# Minibinder variants against a bacterial integron gene cassette protein

The target was an integron gene cassette protein from bacteria.

Target sequence: MKDLLFVYVDVDDTLVEKTDEGDRPKPAVVRHVCELHKQGALLYCWSTGGEDHARATAQKLGIEGCFAGFLHKPHIFIDDQSAAEWPGFLHVRPDELQTFEDYRREVEKRAE

Starting binder sequence: MRRSDYSEEERERIRKAIWDEGMNVLFKEFKEFRKEHPDASPEELDAFVDRAEDQIKARSRAKIRAALDA

Structure prediction before any mutation:
């Protein structure tokens, strides 16, 4: 399957680590976003801190251009299914990153 | 406003400004390092950020002492 891969990327404790002194980059995730973008994934960045926070953080990291858009995370998600029930849904933790090809394969498997 | 005559509110603002400046430098240095080392591994990037963060925080603590220490 060669369908476009849609990826939503969180900010706090994903792209950056929250510390008492401020936000610290999480380099593996930042690099990963750049790699997925180069490989043709369509990326969105979202945060409970809101669209402006997400955009500003991506700007500071130099990866704003990797994202097609920035969003506030929803408080309410109205759908007849939970995300876990969507065909092809995959939740990836920041410490369990895989390759673009692994994602494509797993998403296709789950979409069956 | 100078020396040890700063109010508690002024002290807080100065500390925050110095910390924010330092963390902005960290983001800038990380971005520059990635540009200069596009093939850097995740481990190399982590090591760079760790070293840069340590140095920047040490400088920020020194700046805070110099600005606010009585």
């Amino acid at each position: 399957m060669k369908d476009l891969l849609f990826v939503y990327v969180d900010v706090d404790d994903t792209l950056v680590e929250k510390t008492d002194e401020g936000d610290r980059p999480k380099p593996a995730v930042v690099r990963h976003v750049c790699e997925l973008h180069k490989q043709g994934a369509l990326l969105y960045c979202w945060s409970t801190g809101g669209e402006d926070h997400a955009r500003a953080t991506a700007q500071k990291l130099g990866i704003e251009g990797c994202f097609a858009g920035f969003l506030h995370k929803p408080h309410i998600f109205i759908d007849d299914q939970s995300a876990a029930e969507w065909p092809g849904f995959l939740h990836v933790r920041p410490d369990e990153l895989q390759t673009f090809e692994d994602y494509r394969r797993e998403v296709e498997k789950r979409a069956e | 406003m100078r020396r040890s005559d700063y109010s508690e509110e002024e002290r807080e603002r100065i500390r925050k400004a110095i910390w924010d400046e330092g963390m902005n430098v960290l983001f800038k240095e990380f971005k520059e390092f990635r540009k200069e080392h596009p093939d850097a591994s995740p481990e190399e990037l982590d090591a760079f950020v760790d070293r840069a963060e340590d140095q920047i925080k040490a400088r920020s603590r020194a700046k805070i002492r110099a600005a606010l220490d009585a």

All structures were predicted, and every effect on binding was inferred from computed interface scores rather than measured.

## 1. Binder position 19

The mutation W to Y at position 19 was level with the starting design by the score, so the start remained the incumbent. W19, in the binder's first helix, had rested against target E21. Tyrosine kept that contact and added a hydrogen bond to it. Binder M23 also reached target G22, and binder R61 formed a salt bridge with target E21, but these additions brought no net advantage.

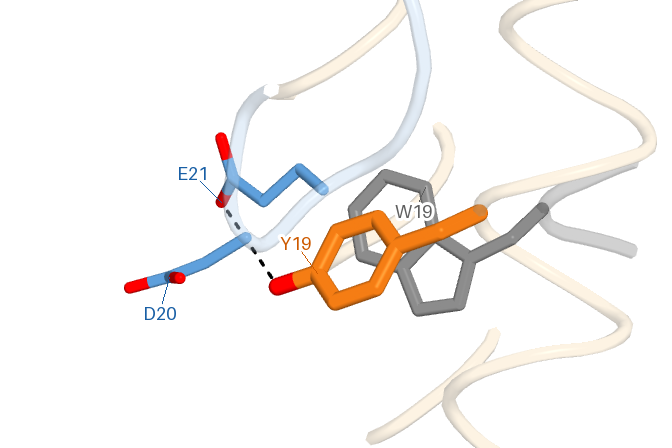
W to Y at position 19 near target D20 and E21, with the old side chain gray, the new one orange and target residues blue. Each close-up shows one of several predicted models, with close polar atoms joined by dashes; the discussion ignores those that don't recur across predictions.

## 2. Binder position 57

Changing K to I at position 57 gave a variant that was inferior by the score. From the second helix, K57 had lain against target E21 and formed a salt bridge with it. Isoleucine cannot pair with a carboxylate, which may explain why the complex could no longer be placed reliably.

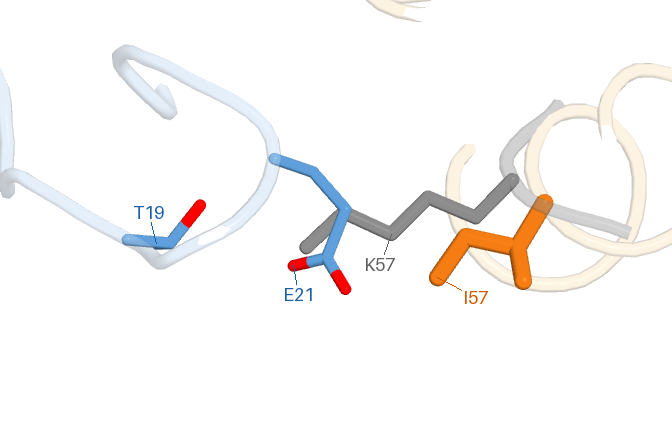
K to I at position 57, with target T19 and E21.

## 3. Binder position 27

With F to L at position 27, the score was essentially unchanged, and the incumbent stayed. The first-helix phenylalanine had touched target V16, D23, P25, K60 and L61. The smaller leucine lost V16 and D23, while binder M23 picked up target G22 and binder V49 picked up target P25. The aromatic ring appeared dispensable.

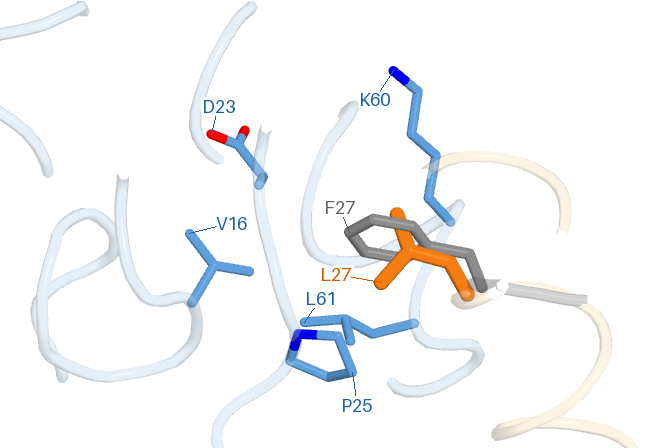
F to L at position 27, with target V16, D23, P25, K60 and L61.

## 4. Binder position 57

By the score, K to N at position 57 was inferior to the incumbent. Asparagine is polar, but it is short and neutral and cannot reproduce the lysine's salt bridge to target E21. The predicted binding mode became uncertain, suggesting that polarity alone was insufficient here.

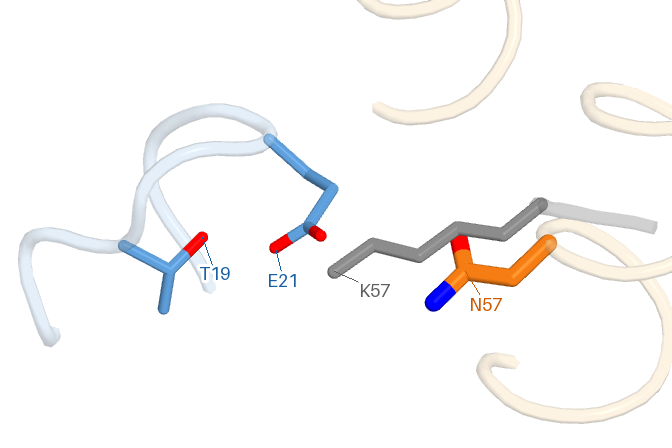
K to N at position 57, with target T19 and E21.

## 5. Binder position 45

The variant with L to I at position 45 proved inferior by the score. L45, in the second helix, had sat against target P27 and R31, whereas the isoleucine variant had no dependable placement. Isoleucine is similarly hydrophobic but branches closer to the backbone, so shape or a weaker preference for helices may have been responsible.

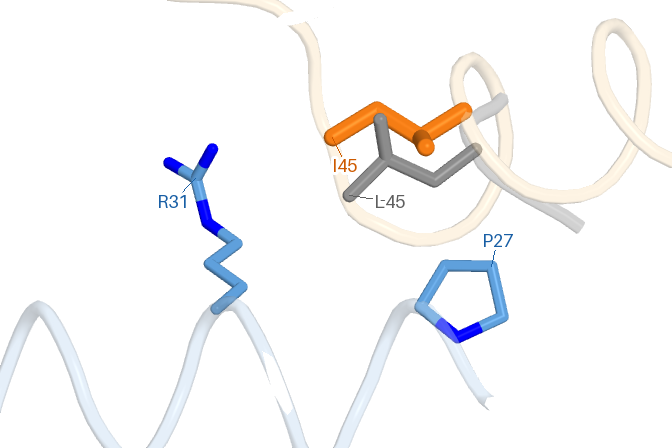
L to I at position 45, with target P27 and R31.

## 6. Binder position 41

Replacing S with R at position 41 made no real difference to the score and was not kept. The serine, in the loop between the binder's helices, had only grazed target R31. Arginine found no lasting partner, although binder M23 gained a contact with target G22. This side chain seemed peripheral to the interface.

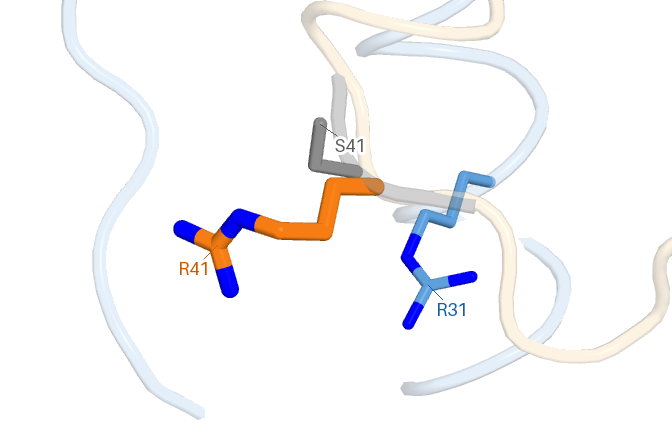
S to R at position 41, with target R31.

## 7. Binder position 40

A to G at position 40 roughly tied with the incumbent, which was retained. This loop residue hydrogen-bonded to target R31 through its backbone both before and after the mutation, so the methyl group was apparently unnecessary. Binder K31 also came to rest on target L61, without evident benefit.

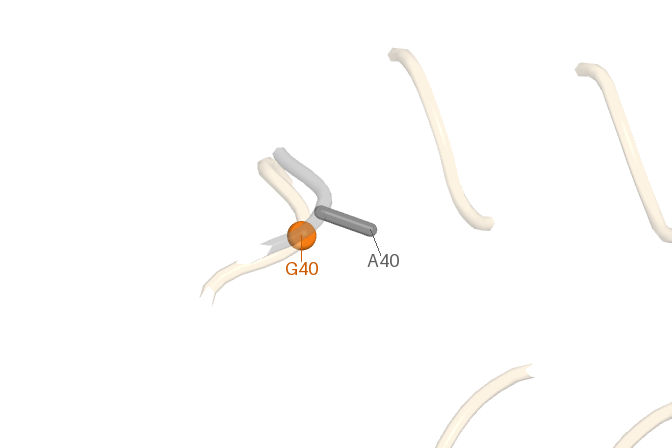
A to G at position 40, with no target residue close enough to be drawn.

## 8. Binder position 27

The mutation F to K at position 27 was far superior by the score, and this variant became the incumbent. Lysine gave up the phenylalanine's contact with target V16 but still lay against D23, P25, K60 and L61, and it added a hydrogen bond to the backbone of target D23. Its long aliphatic stem could plausibly supply the packing while its amine supplied a polar anchor that neither phenylalanine nor leucine offered.

The surrounding interface shifted too. Binder M23 gained target G22 and D23, and binder N24 gained target K60. Binder F30 lost target L61, binder L45 lost target P27, and binder V49 lost target R24. The hydrogen bond may therefore have been only part of the gain.

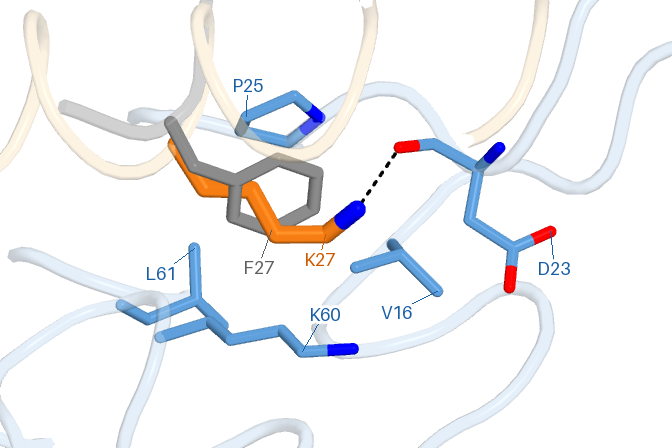
F to K at position 27, with target V16, D23, P25, K60 and L61.

## 9. Binder position 28

Made on the new incumbent, K to A at position 28 scored about the same and was set aside. Both side chains at this first-helix position merely brushed target K60, consistent with a minor role. Binder K27 lost its packing against target D23 at no apparent cost.

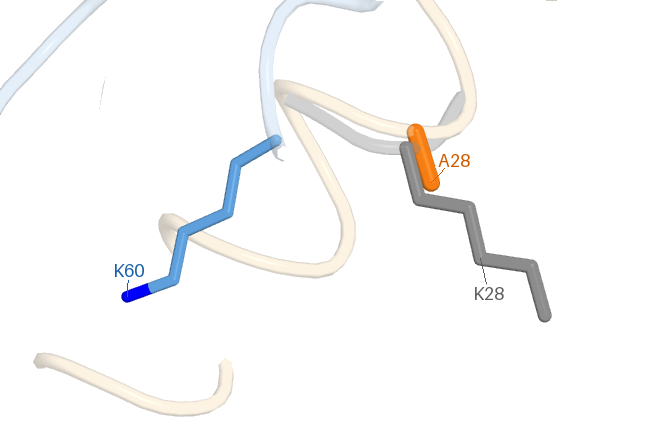
K to A at position 28, with target K60.

## 10. Binder position 57

K to E at position 57 was far inferior by the score. The mutation replaced the positive partner of target E21 with another negative charge, and no trustworthy arrangement of the complex emerged. Loss of the salt bridge, perhaps compounded by repulsion, was the likely cause.

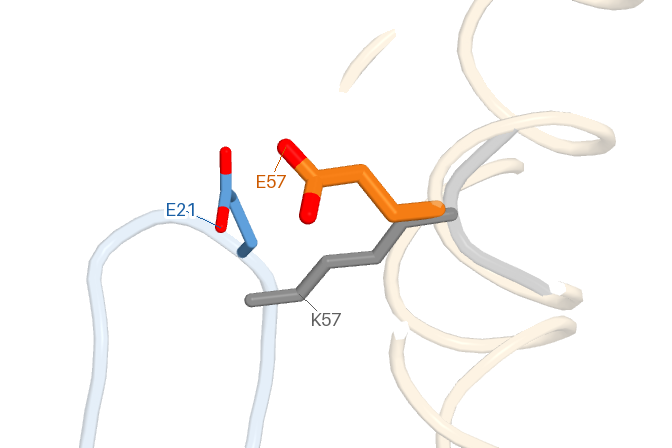
K to E at position 57, overlaid on the earlier design's pose, with target E21.

## 11. Binder position 53

The score showed E to K at position 53 to be far inferior. E53, in the second helix, had both lain along target R24 and formed a salt bridge with it. Lysine would bring a like charge to that arginine, and the variant's position on the target became uncertain. Binder D50, the other partner of R24, was evidently not enough to compensate.

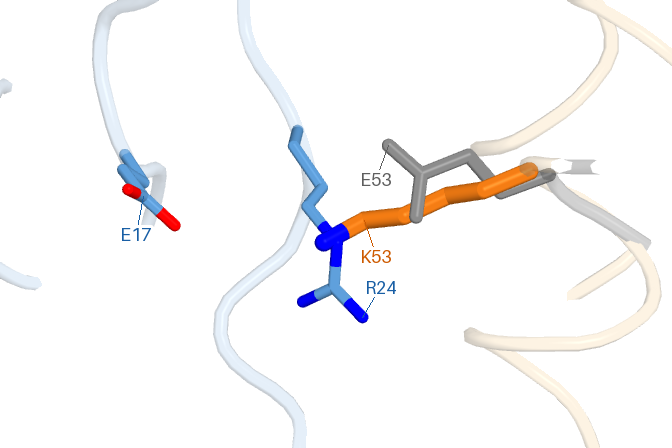
E to K at position 53, overlaid on the earlier design's pose, with target E17 and R24.

## 12. Binder position 31

Substituting K with L at position 31 yielded a far inferior variant by the score. The first-helix lysine had rested on target L61 and G62, where a target helix ends in a loop. With leucine, the complex was not predicted with confidence. A branched side chain may have fitted this spot less easily than a flexible one, though the contacts did not establish a cause.

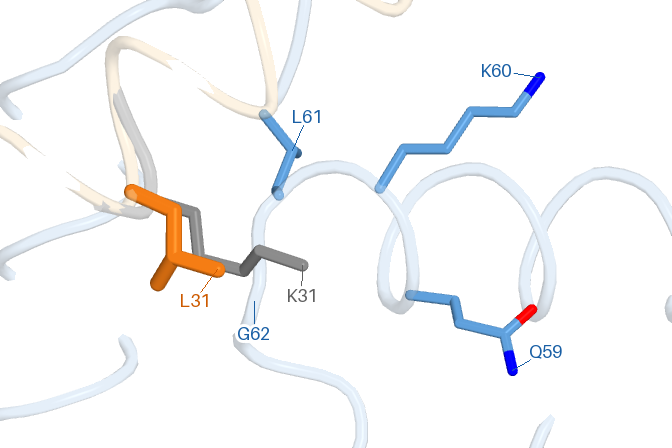
K to L at position 31, with target Q59, K60, L61 and G62.

## 13. Binder position 45

L to G at position 45 came out far inferior by the score. In the incumbent, L45 still lay against target R31, whereas glycine made no persistent contact. Glycine removes the packing surface and tends to destabilize helices. Together with the isoleucine result, this suggested a need for leucine's particular shape, its helix preference, or both.

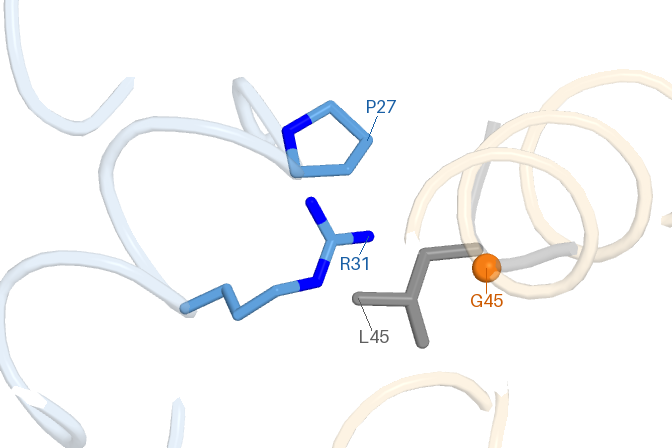
L to G at position 45, with target P27 and R31.

## 14. Binder position 65

For R to A at position 65, the score was comparable and the incumbent stood. Neither residue, late in the second helix, held a stable contact with the target, so the interface probably had little to lose.

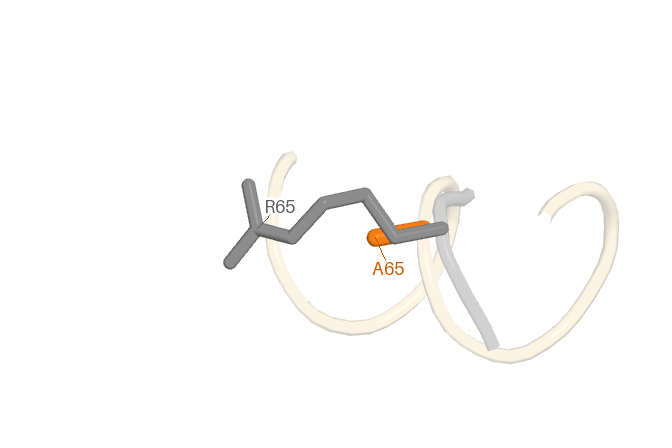
R to A at position 65, with no target residue near enough to show.

## 15. Binder position 30

The variant carrying F to M at position 30 was far inferior by the score. From the first helix, F30 had covered a nonpolar patch formed by target P25, P27 and V30. Methionine left the docking in doubt. Although hydrophobic, it lacks the broad, rigid ring that probably suited these prolines.

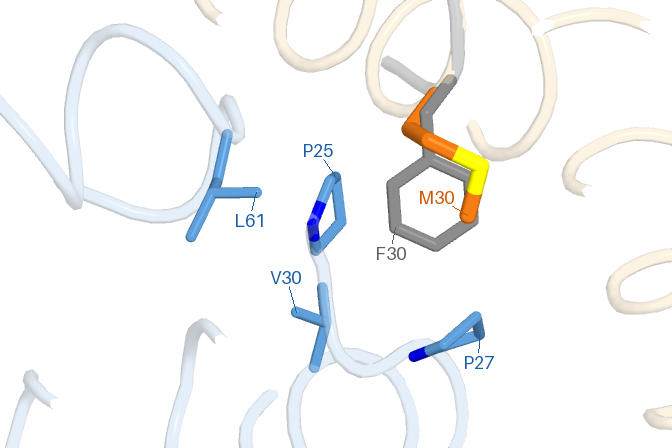
F to M at position 30, overlaid on the earlier design's pose, with target P25, P27, V30 and L61.

## 16. Binder position 31

K to A at position 31 was superior by the score, and it joined K27 in a new incumbent. Where lysine had pressed on target L61 and G62, alanine only skimmed K60, L61 and G62, so extra contact did not explain the gain. One reading that fitted all three residues was limited room: small alanine sat easily, flexible lysine was tolerated, and branched leucine was not.

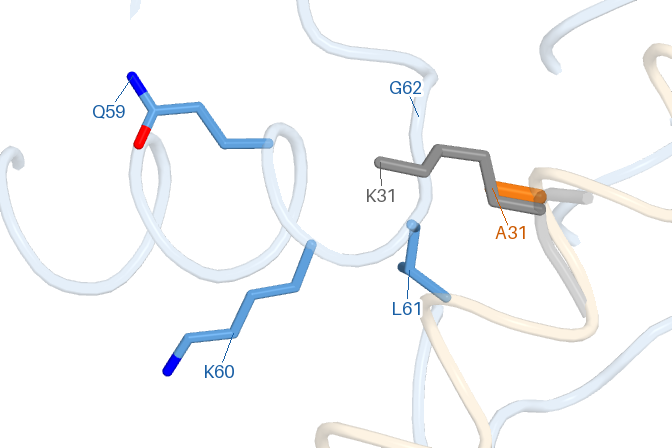
K to A at position 31, with target Q59, K60, L61 and G62.

## 17. Binder position 57

Tried on this incumbent, K to I at position 57 was far inferior by the score. Removing the lysine that paired with target E21 again left no reliable model of the complex. The mutations at positions 27 and 31 had apparently not relieved the dependence on that salt bridge.

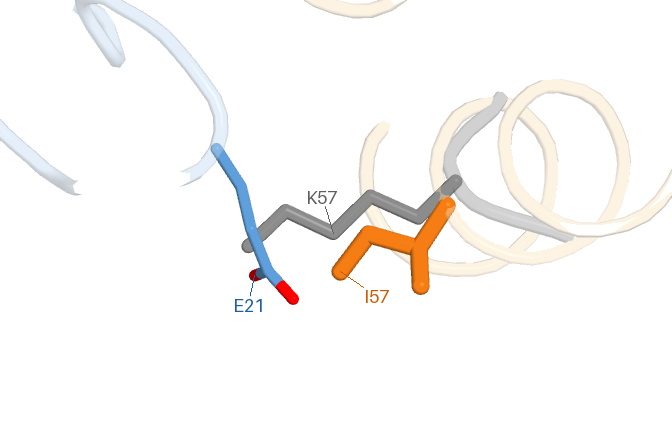
K to I at position 57, overlaid on the earlier design's pose, with target E21.

## The resulting design and the target's preferences

The best design carried F to K at position 27 and K to A at position 31. It was far superior to the start by the score, and its interface was predicted with confidence.

Final binder sequence: MRRSDYSEEERERIRKAIWDEGMNVLKKEFAEFRKEHPDASPEELDAFVDRAEDQIKARSRAKIRAALDA

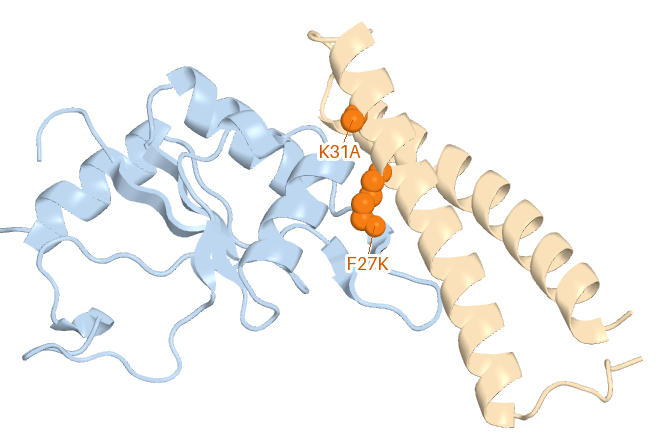
The whole final complex, with the target pale blue, the binder pale orange and the side chains that differ from the start as orange spheres.

The predictions favored complementary charges on the binder's second helix: K57 opposite target E21, and E53, accompanied by D50, opposite target R24. They also favored an aromatic F30 over target P25, P27 and V30, and L45 against target R31. At binder position 27 they preferred lysine, which packed on target P25, K60 and L61 while hydrogen-bonding to the D23 backbone. At binder position 31, beside target G62, they preferred small alanine.

Binder R34 also touched target V30 and hydrogen-bonded to the target L61 backbone, but like D50 it was never varied. Binder positions 19, 28, 40, 41 and 65 tolerated the single substitution tried at each.

In these models, the changes to avoid were removing or reversing the charge at binder position 57, reversing it at 53, placing leucine at 31, and shrinking L45 to glycine. Even the conservative-looking swaps to methionine at 30 and isoleucine at 45 were disfavored, suggesting that these sites needed the proper shape as well as hydrophobicity.